Recognition of a tetratricopeptide repeat protein by a helical minibinder

The site on this tetratricopeptide repeat protein from Polyangium spumosum poses a problem of mixed chemistry. Its helices and loops place acidic and basic side chains among aliphatic and aromatic ones, so a binder must cover nonpolar surface while finding partners for the charges it shields from water.

The target sequence is: MHEPNDEPSAGDEPELCWSCRENEATDPFAYRGGPITLVCARCLEWLRLRDELEQVCSRSLELTELGRFDEALACLDAFSKKSDHCDPSREFARGCARYRAMILCDAGRYAEAEQACEAWAQLGFRSAWERREHGLEKARVLVALGRPREALAAIEEALGHRDTYLLDIGEPLVALVELSGELGQPVDPKWRGLAAAVSEAYGIEMPAHDSLEKIMLALAETTKQLLPKRARDAYHVGAGEDTP

The starting binder, of 93 residues, is: SRKRILKQFKNILYMERNDKEYFKDTYSEENPELFKQYLEAIKKYVEKKYKEAIEELKDNFDKKDEKTILVMRILELEYKDFIKEIEDNKNKN

Structure prediction before any mutation:
């Protein structure tokens, strides 16, 4: 009888990891209760860490609400150490850095929060949404440090990035208007069209503190209906003309 | 606080948008049915978190307080916007 075929064939090939397509699949896994996939041990570890990251971050915010800031930071630090060996995209590092900045700021540890914002920025941003969240957090920290001009610059830089989600820019826009008013400066003309479009679309007089929540509600209402078209038009005229 | 509940939910949406992009990059062309199943799993997870956020607001704050009503409305609109995004991605295969 012919000796066994040593070359791979369709019927004899090992099942490759569905995630990386490079290593032999050895483990079934259901990410967040989704479908079972076959993955290698390395991808299994990475997928479990992705699933864990959200839970760790949510727990850290709950501890922060209770005033247990050091415990919240310890949860993030433990996860960061645990996940460092399996973070080629630096996604876990970015997630931990983001939450660390938010928690330090809530704890009133503003110098450390500024350092955390810088560490987060040094890891790079994946989206306009993340750039805006970073700018808002940086501005919050800078205001608390008595540096409102730098806070304004951070918000303006964040708003300069392209994005189609108008709701993501409502909070930074309100903060921009409030800081400009505090500094006795007019809002930069390039943002006036977007601010006017937001105010008109939502019927909200800016910049009241209560108006952030009302602006977010109005943005979400308009997004539900027709806001993306109107906001995109205003964004292109007033704020969103920049290219990378 | 109301702001913490809102921030927590918005962050969940951010993380789940990242997961959506990962699954799109990994599966959408080579296994579109698996991609759709992952999108459904993401949708169900976000629905669970949305309901938890709403219940926490109702349990800890006056339901008739204007700020509570506003935050609950923002959560609902954020949730519905995310669900529309997920459903649009399921239909692009």
């Amino acid at each position: 009888m012919h000796e066994p075929n040593d070359e791979p064939s369709a019927g004899d090939e090992p099942e490759l990891c569905w995630s990386c397509r490079e290593n032999e699949a050895t483990d079934p896994f259901a990410y967040r209760g989704g479908p079972i996939t076959l993955v290698c041990a390395r991808c299994l570890e990475w997928l479990r860490l992705r699933d864990e990251l959200e839970q760790v971050c949510s727990r850290s915010l709950e501890l922060t609400e209770l005033g247990r800031f050091d415990e919240a930071l310890a949860c993030l630090d433990a996860f960061s150490k645990k996940s460092d060996h399996c973070d080629p995209s630096r996604e876990f590092a970015r997630g931990c850095a983001r939450y660390r900045a938010m928690i330090l700021c809530d704890a009133g540890r503003y110098a450390e929060a500024e350092q955390a914002c810088e560490a987060w920025a040094q890891l790079g941003f994946r989206s306009a949404w993340e750039r805006r969240e970073h700018g808002l957090e940086k501005a919050r920290v800078l205001v608390a440090l008595g540096r409102p001009r730098e806070a304004l610059a951070a918000i303006e830089e964040a708003l300069g990035h392209r994005d189609t989600y108008l709701l993501d820019i409502g909070e930074p826009l309100v903060a921009l208007v409030e800081l400009s008013g505090e500094l006795g400066q007019p809002v930069d003309p390039k943002w006036r069209g977007l601010a006017a479009a937001v105010s008109e679309a939502y019927g909200i007089e800016m910049p009241a503190h209560d108006s952030l929540e009302k602006i977010m509600l109005a943005l979400a209402e308009t997004t539900k209906q027709l806001l993306p078209k109107r906001a995109r038009d205003a964004y292109h005229v007033g704020a969103g003309e920049d290219t990378p | 606080s109301r702001k913490r509940i809102l921030k927590q939910f918005k962050n969940i949406l951010y993380m789940e948008r990242n997961d959506k992009e990962y699954f799109k990059d990994t599966y959408s062309e080579e296994n579109p049915e698996l991609f759709k199943q992952y999108l459904e799993a993401i949708k169900k997870y976000v629905e669970k978190k949305y309901k938890e956020a709403i219940e926490e607001l109702k349990d800890n704050f006056d339901k008739k307080d204007e700020k509570t009503i506003l935050v609950m409305r923002i959560l609902e609109l954020e949730y519905k916007d995310f669900i529309k995004e997920i459903e649009d991605n399921k239909n692009k295969n």

The binder's first helix supplies most of the interface, with further contacts from the second and third. All structures and binding effects described here are predicted by computation, and none has been measured in a laboratory. Each mutant is made from and compared with the reference, the best design so far, and its mutations are carried forward only if it improves on that design.

1. The first mutant combines K to R at position 7 with L to I at position 70. The lysine touches target M102 near the like-charged R140, and the leucine touches target E213 and L217. If these mutations are introduced, binding is predicted to improve. Binder R7 adds contact with target L61 and a salt bridge to D106, while binder I70 meets target L217 and A220. The new ion pair is a plausible cause, although neither mutation is tested alone. This mutant becomes the reference.

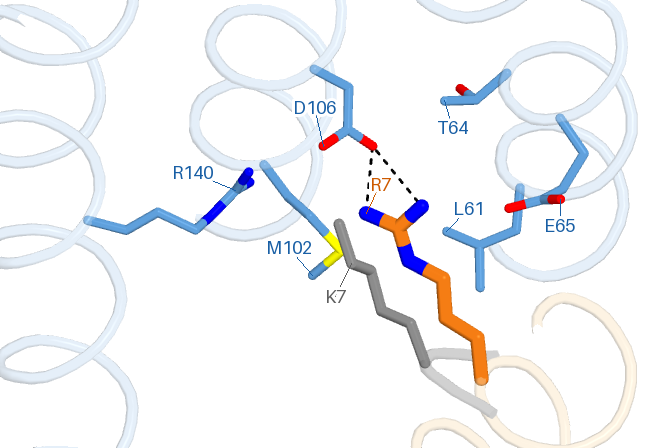
K to R at position 7, with the old side chain in gray, the new in orange, and target residues including L61, M102 and D106 in blue. Each close-up shows one of several predicted models, with close polar atoms joined by dashes; some don't hold up in repeat predictions, and the text doesn't count them.

2. R to N at position 7 accompanies I to L at position 74. The arginine engages target L61, M102 and D106, and the isoleucine lies against target M216 and A220. This mutant's predicted binding underperforms the reference. The asparagine makes no lasting contact, and the leucine keeps only M216. Asparagine is probably too short to reach, but either loss could matter.

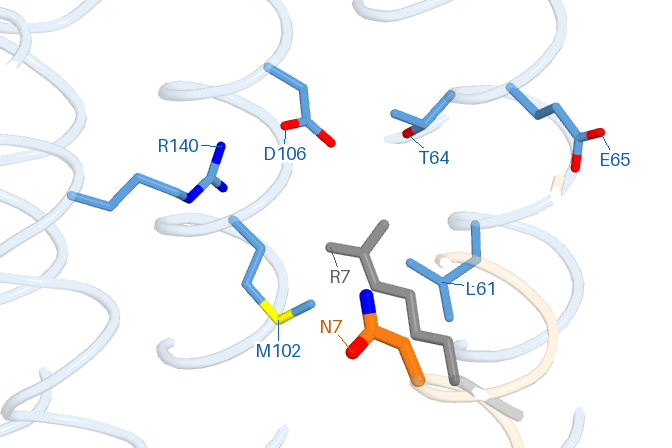
R to N at position 7, with target L61, M102 and D106.

3. K to F at position 10 replaces a lysine paired with target E171. In its presence, modelled binding appears diminished. The ring only grazes target W129, and binder R7 loses contact with target M102. A salt bridge seems to have been exchanged for little nonpolar burial.

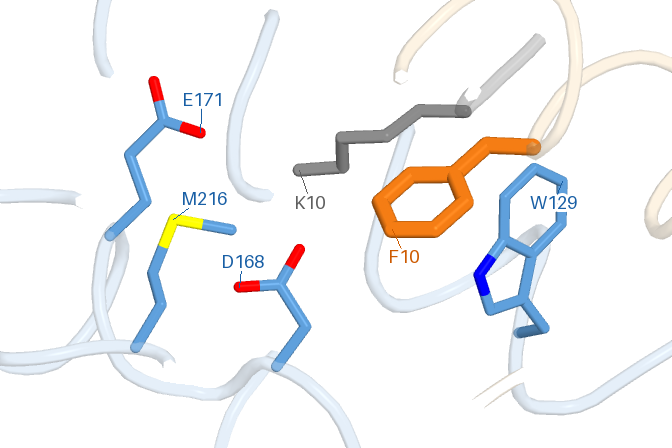
K to F at position 10, with target W129, D168 and E171.

4. Y to S at position 22 removes a side chain that hydrogen-bonds to target S19 and rests against W46. If it is introduced, binding is expected to stay about the same. The serine only brushes target R126, but the binder shifts, and its Y27 bonds to the backbone of target S19, which may compensate.

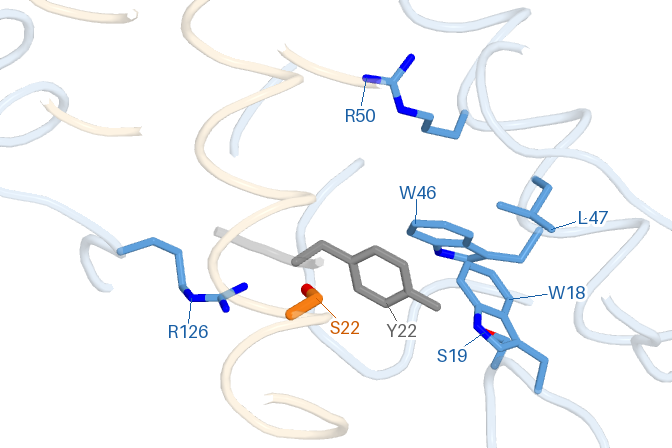
Y to S at position 22, with target S19, W46 and R126.

5. N to Q at position 18 lengthens an amide in marginal contact with target R50 and E91. The mutant's computed binding parallels the reference. Glutamine touches the same residues just as lightly, so the extra methylene apparently offers little.

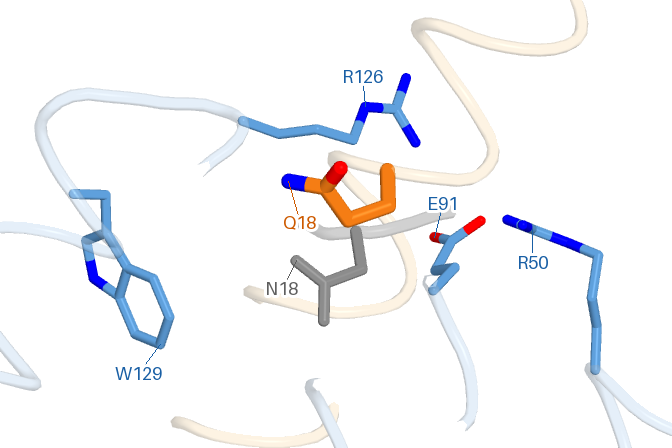
N to Q at position 18, with target R50 and E91.

6. R to Q at position 7 comes with K to Q at position 84. The arginine contacts target L61, M102 and D106, whereas the lysine has no regular target partner. With both mutations present, predicted binding appears diminished. The binder shifts, and its Q7 touches target M102 and hydrogen-bonds to E133, while position 84 stays unengaged. The lost bridge to D106 is the likelier cause.

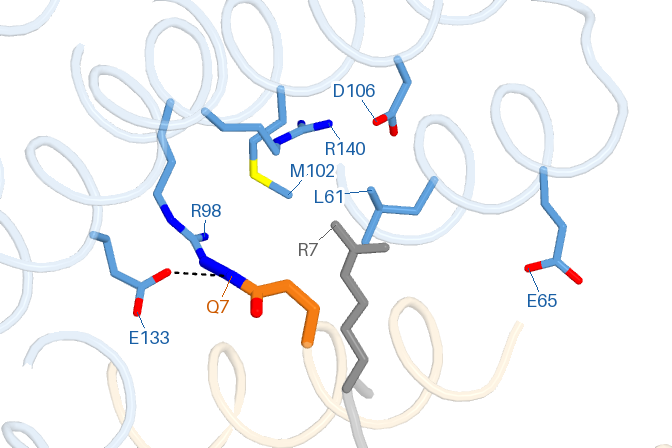
R to Q at position 7, with target M102, D106 and E133.

7. K to W at position 10 puts an indole in place of the lysine that pairs with target E171. If this change is made, binding is predicted to weaken. The tryptophan skims target L167 and D168, the binder moves, and its R7 again leaves target M102. As with phenylalanine, bulk seems a poor substitute for positive charge beside acidic residues.

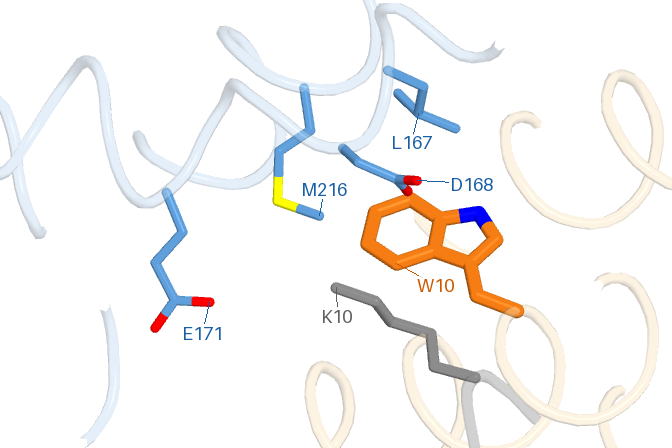
K to W at position 10, with target L167, D168 and E171.

8. Y to L at position 22 is paired with I to L at position 74. The tyrosine contacts target S19 and W46, and the isoleucine target M216 and A220. In predicted binding, this mutant falls short of the reference. Binder L22 retains only W46, and binder L74 has no persistent contact. Because serine is tolerated at position 22, suspicion falls on position 74, though that mutation is not isolated.

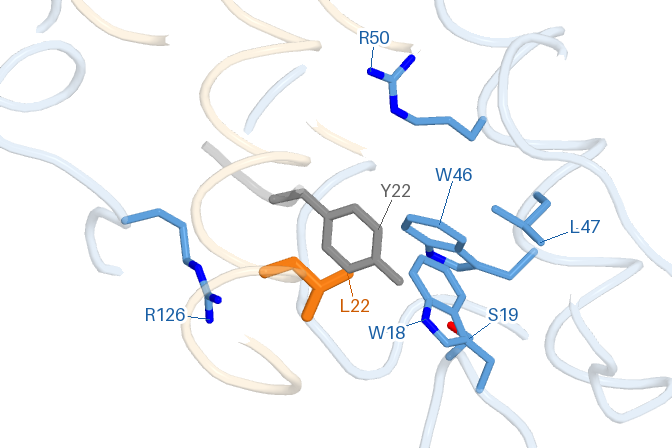
Y to L at position 22, with target S19 and W46.

9. R to F at position 17 alters a side chain lying against target W129. In its presence, computed binding appears unaffected. The binder repositions, and the phenylalanine touches both target W129 and Y165. The contact with W129 probably does not depend on charge, and the added aromatic neighbor brings no evident benefit.

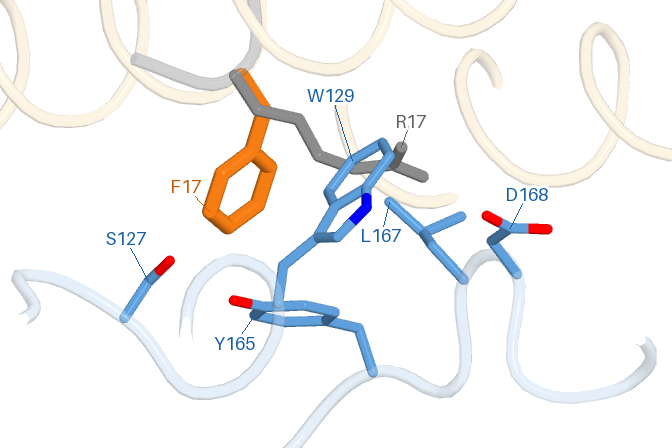
R to F at position 17, with target W129 and Y165.

10. K to L at position 10 joins A to P at position 41. The lysine bridges to target E171, and the alanine lightly touches target Y31, R32 and G34. If both are introduced, binding is expected to weaken. The leucine finds no stable partner, while the proline meets target W18 and Y31 as binder F23 and Y27 lose hold of W18. The missing charge could be responsible, as could strain from proline within the second helix.

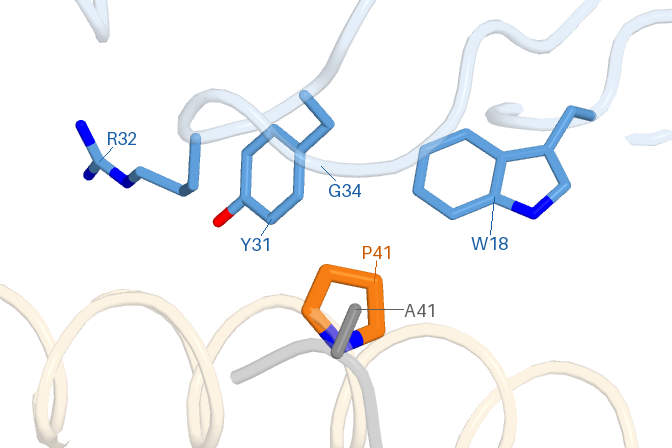
A to P at position 41, with target W18, Y31, R32 and G34.

11. N to L at position 11 is combined with Y to E at position 45. The asparagine hydrogen-bonds to target R98 and touches Y99; the tyrosine lies against target R32 and hydrogen-bonds to E54. This mutant's predicted binding far outperforms the reference. The leucine nestles among target C57, S58, L61 and Y99, and the glutamate contacts target R32. The binder also shifts, pairing its K10 with target E133 and bonding its Y14 to the backbone of target G95. Nonpolar burial and an acid beside R32 may both contribute, in unknown proportions. This mutant becomes the reference.

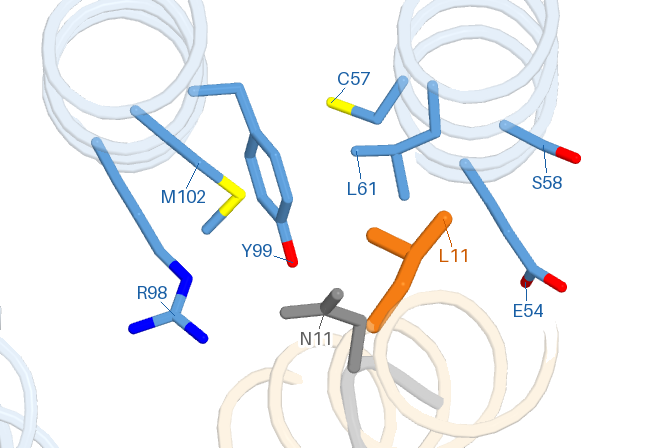
N to L at position 11, with target C57, S58, L61 and Y99.

12. E to N at position 16 accompanies Y to W at position 38. Both original residues contact target Y31, and the glutamate also pairs with target R32 near the like-charged E54. With these mutations, modelled binding appears unaffected. The asparagine hydrogen-bonds to Y31 and R32, and the tryptophan spreads over target F29, Y31, P35 and T37. Broader contact and less repulsion may offset the lost salt bridge.

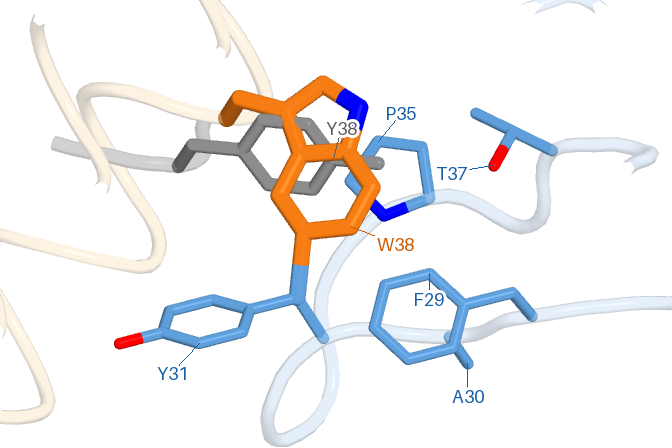
Y to W at position 38, with target F29, Y31, P35 and T37.

13. F to E at position 23 replaces a ring resting against target Y31. If it is introduced, binding is predicted to stay about the same. The glutamate makes no sustained contact, and the binder resettles, gaining some contacts and losing others. The ring seems dispensable.

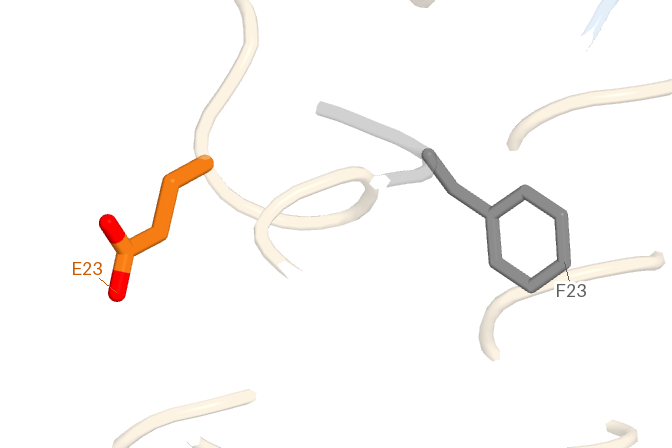
F to E at position 23, with the old binder overlaid on the new pose and no target residue near enough to draw.

14. R to M at position 7 comes with I to E at position 69. The arginine contacts target L61, M102 and D106; the isoleucine makes no consistent target contact. The mutant's computed binding falls far below that of the reference. Methionine keeps only M102, the glutamate is unengaged, and the shifted binder loses the hydrogen bond from its Q8 to target S58. Losing the D106 bridge probably hurts, but the contacts do not clearly explain so large a decline. The new charge might also disturb the binder's own fold.

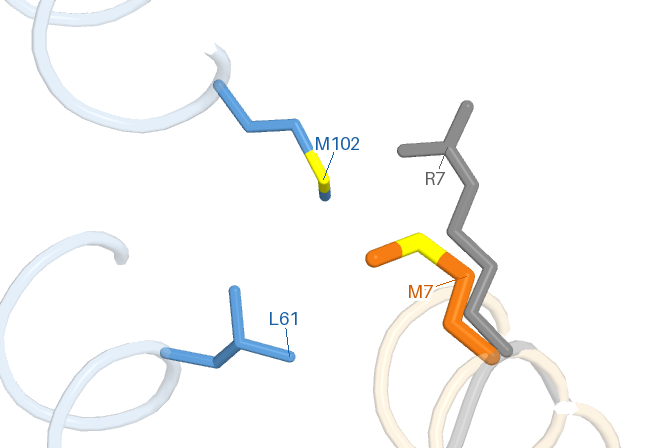
R to M at position 7, with target L61 and M102 and the old binder overlaid on the new pose.

15. E to D at position 45 shortens the acid lying against target R32. In its presence, predicted binding appears unchanged. The aspartate forms a salt bridge with R32 as the binder shifts, suggesting that either acid suits this position.

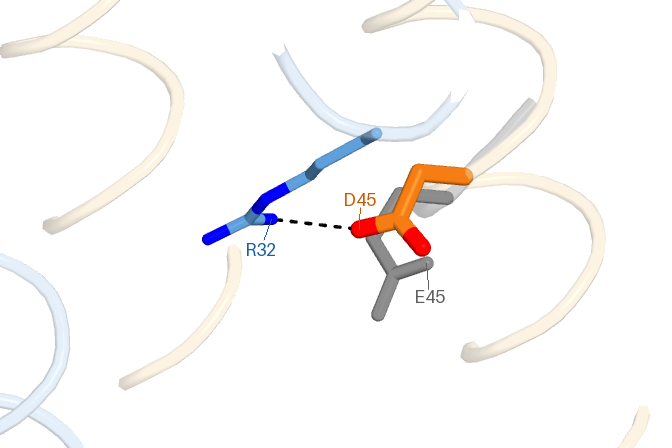
E to D at position 45, with target R32.

16. E to Y at position 30 replaces a glutamate that scarcely reaches target R21. If it is introduced, binding is predicted to improve. The tyrosine lies against R21, and in the adjusted complex binder Q8 touches target L61 and binder E45 pairs with target R32. An aromatic face suits the flat guanidinium group of arginine, which may explain the gain, although the distant contacts could contribute. The mutation is kept.

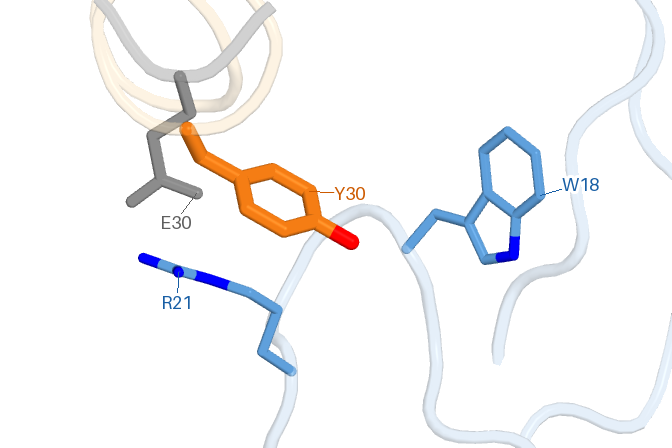
E to Y at position 30, with target W18 and R21.

Mutant 16 is the best design overall and is predicted to bind far better than the start, with a confidently modelled interface. It differs from the starting binder in carrying R7, L11, Y30, E45 and I70.

Its sequence is: SRKRILRQFKLILYMERNDKEYFKDTYSEYNPELFKQYLEAIKKEVEKKYKEAIEELKDNFDKKDEKTIIVMRILELEYKDFIKEIEDNKNKN

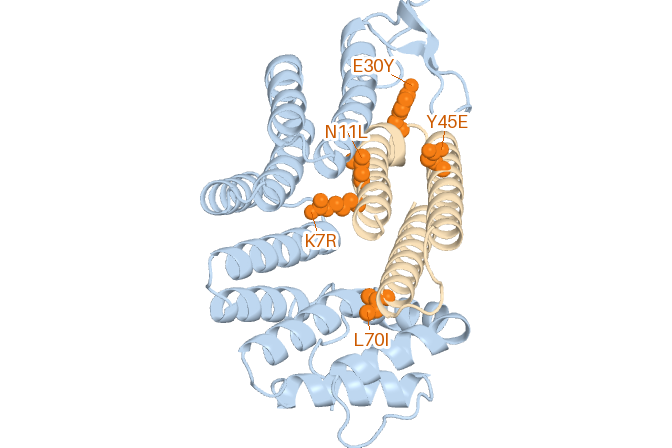
The whole final complex, with the target in pale blue, the binder in pale orange and the side chains that differ from the start as orange spheres.

The predictions favor a binder whose first helix combines long cationic side chains with close nonpolar contact. Arginine at position 7 reaches target D106, and lysine at position 10 pairs with target E133 and E171. Leucine at position 11, beside target L61 and Y99, brings a large gain together with an acid at position 45 facing target R32. Tyrosine is favored at position 30, against target R21. On the third helix, isoleucine is the suggested choice at positions 70 and 74, though only paired mutations support it.

Binder positions 17, 18, 22 and 23 tolerate the single mutations tried, as do 16 and 38 when changed together. The predictions argue against aromatic residues at position 10 and, less certainly because other mutations accompany them, against neutral residues at position 7, leucine at position 10 or 74, and proline at position 41.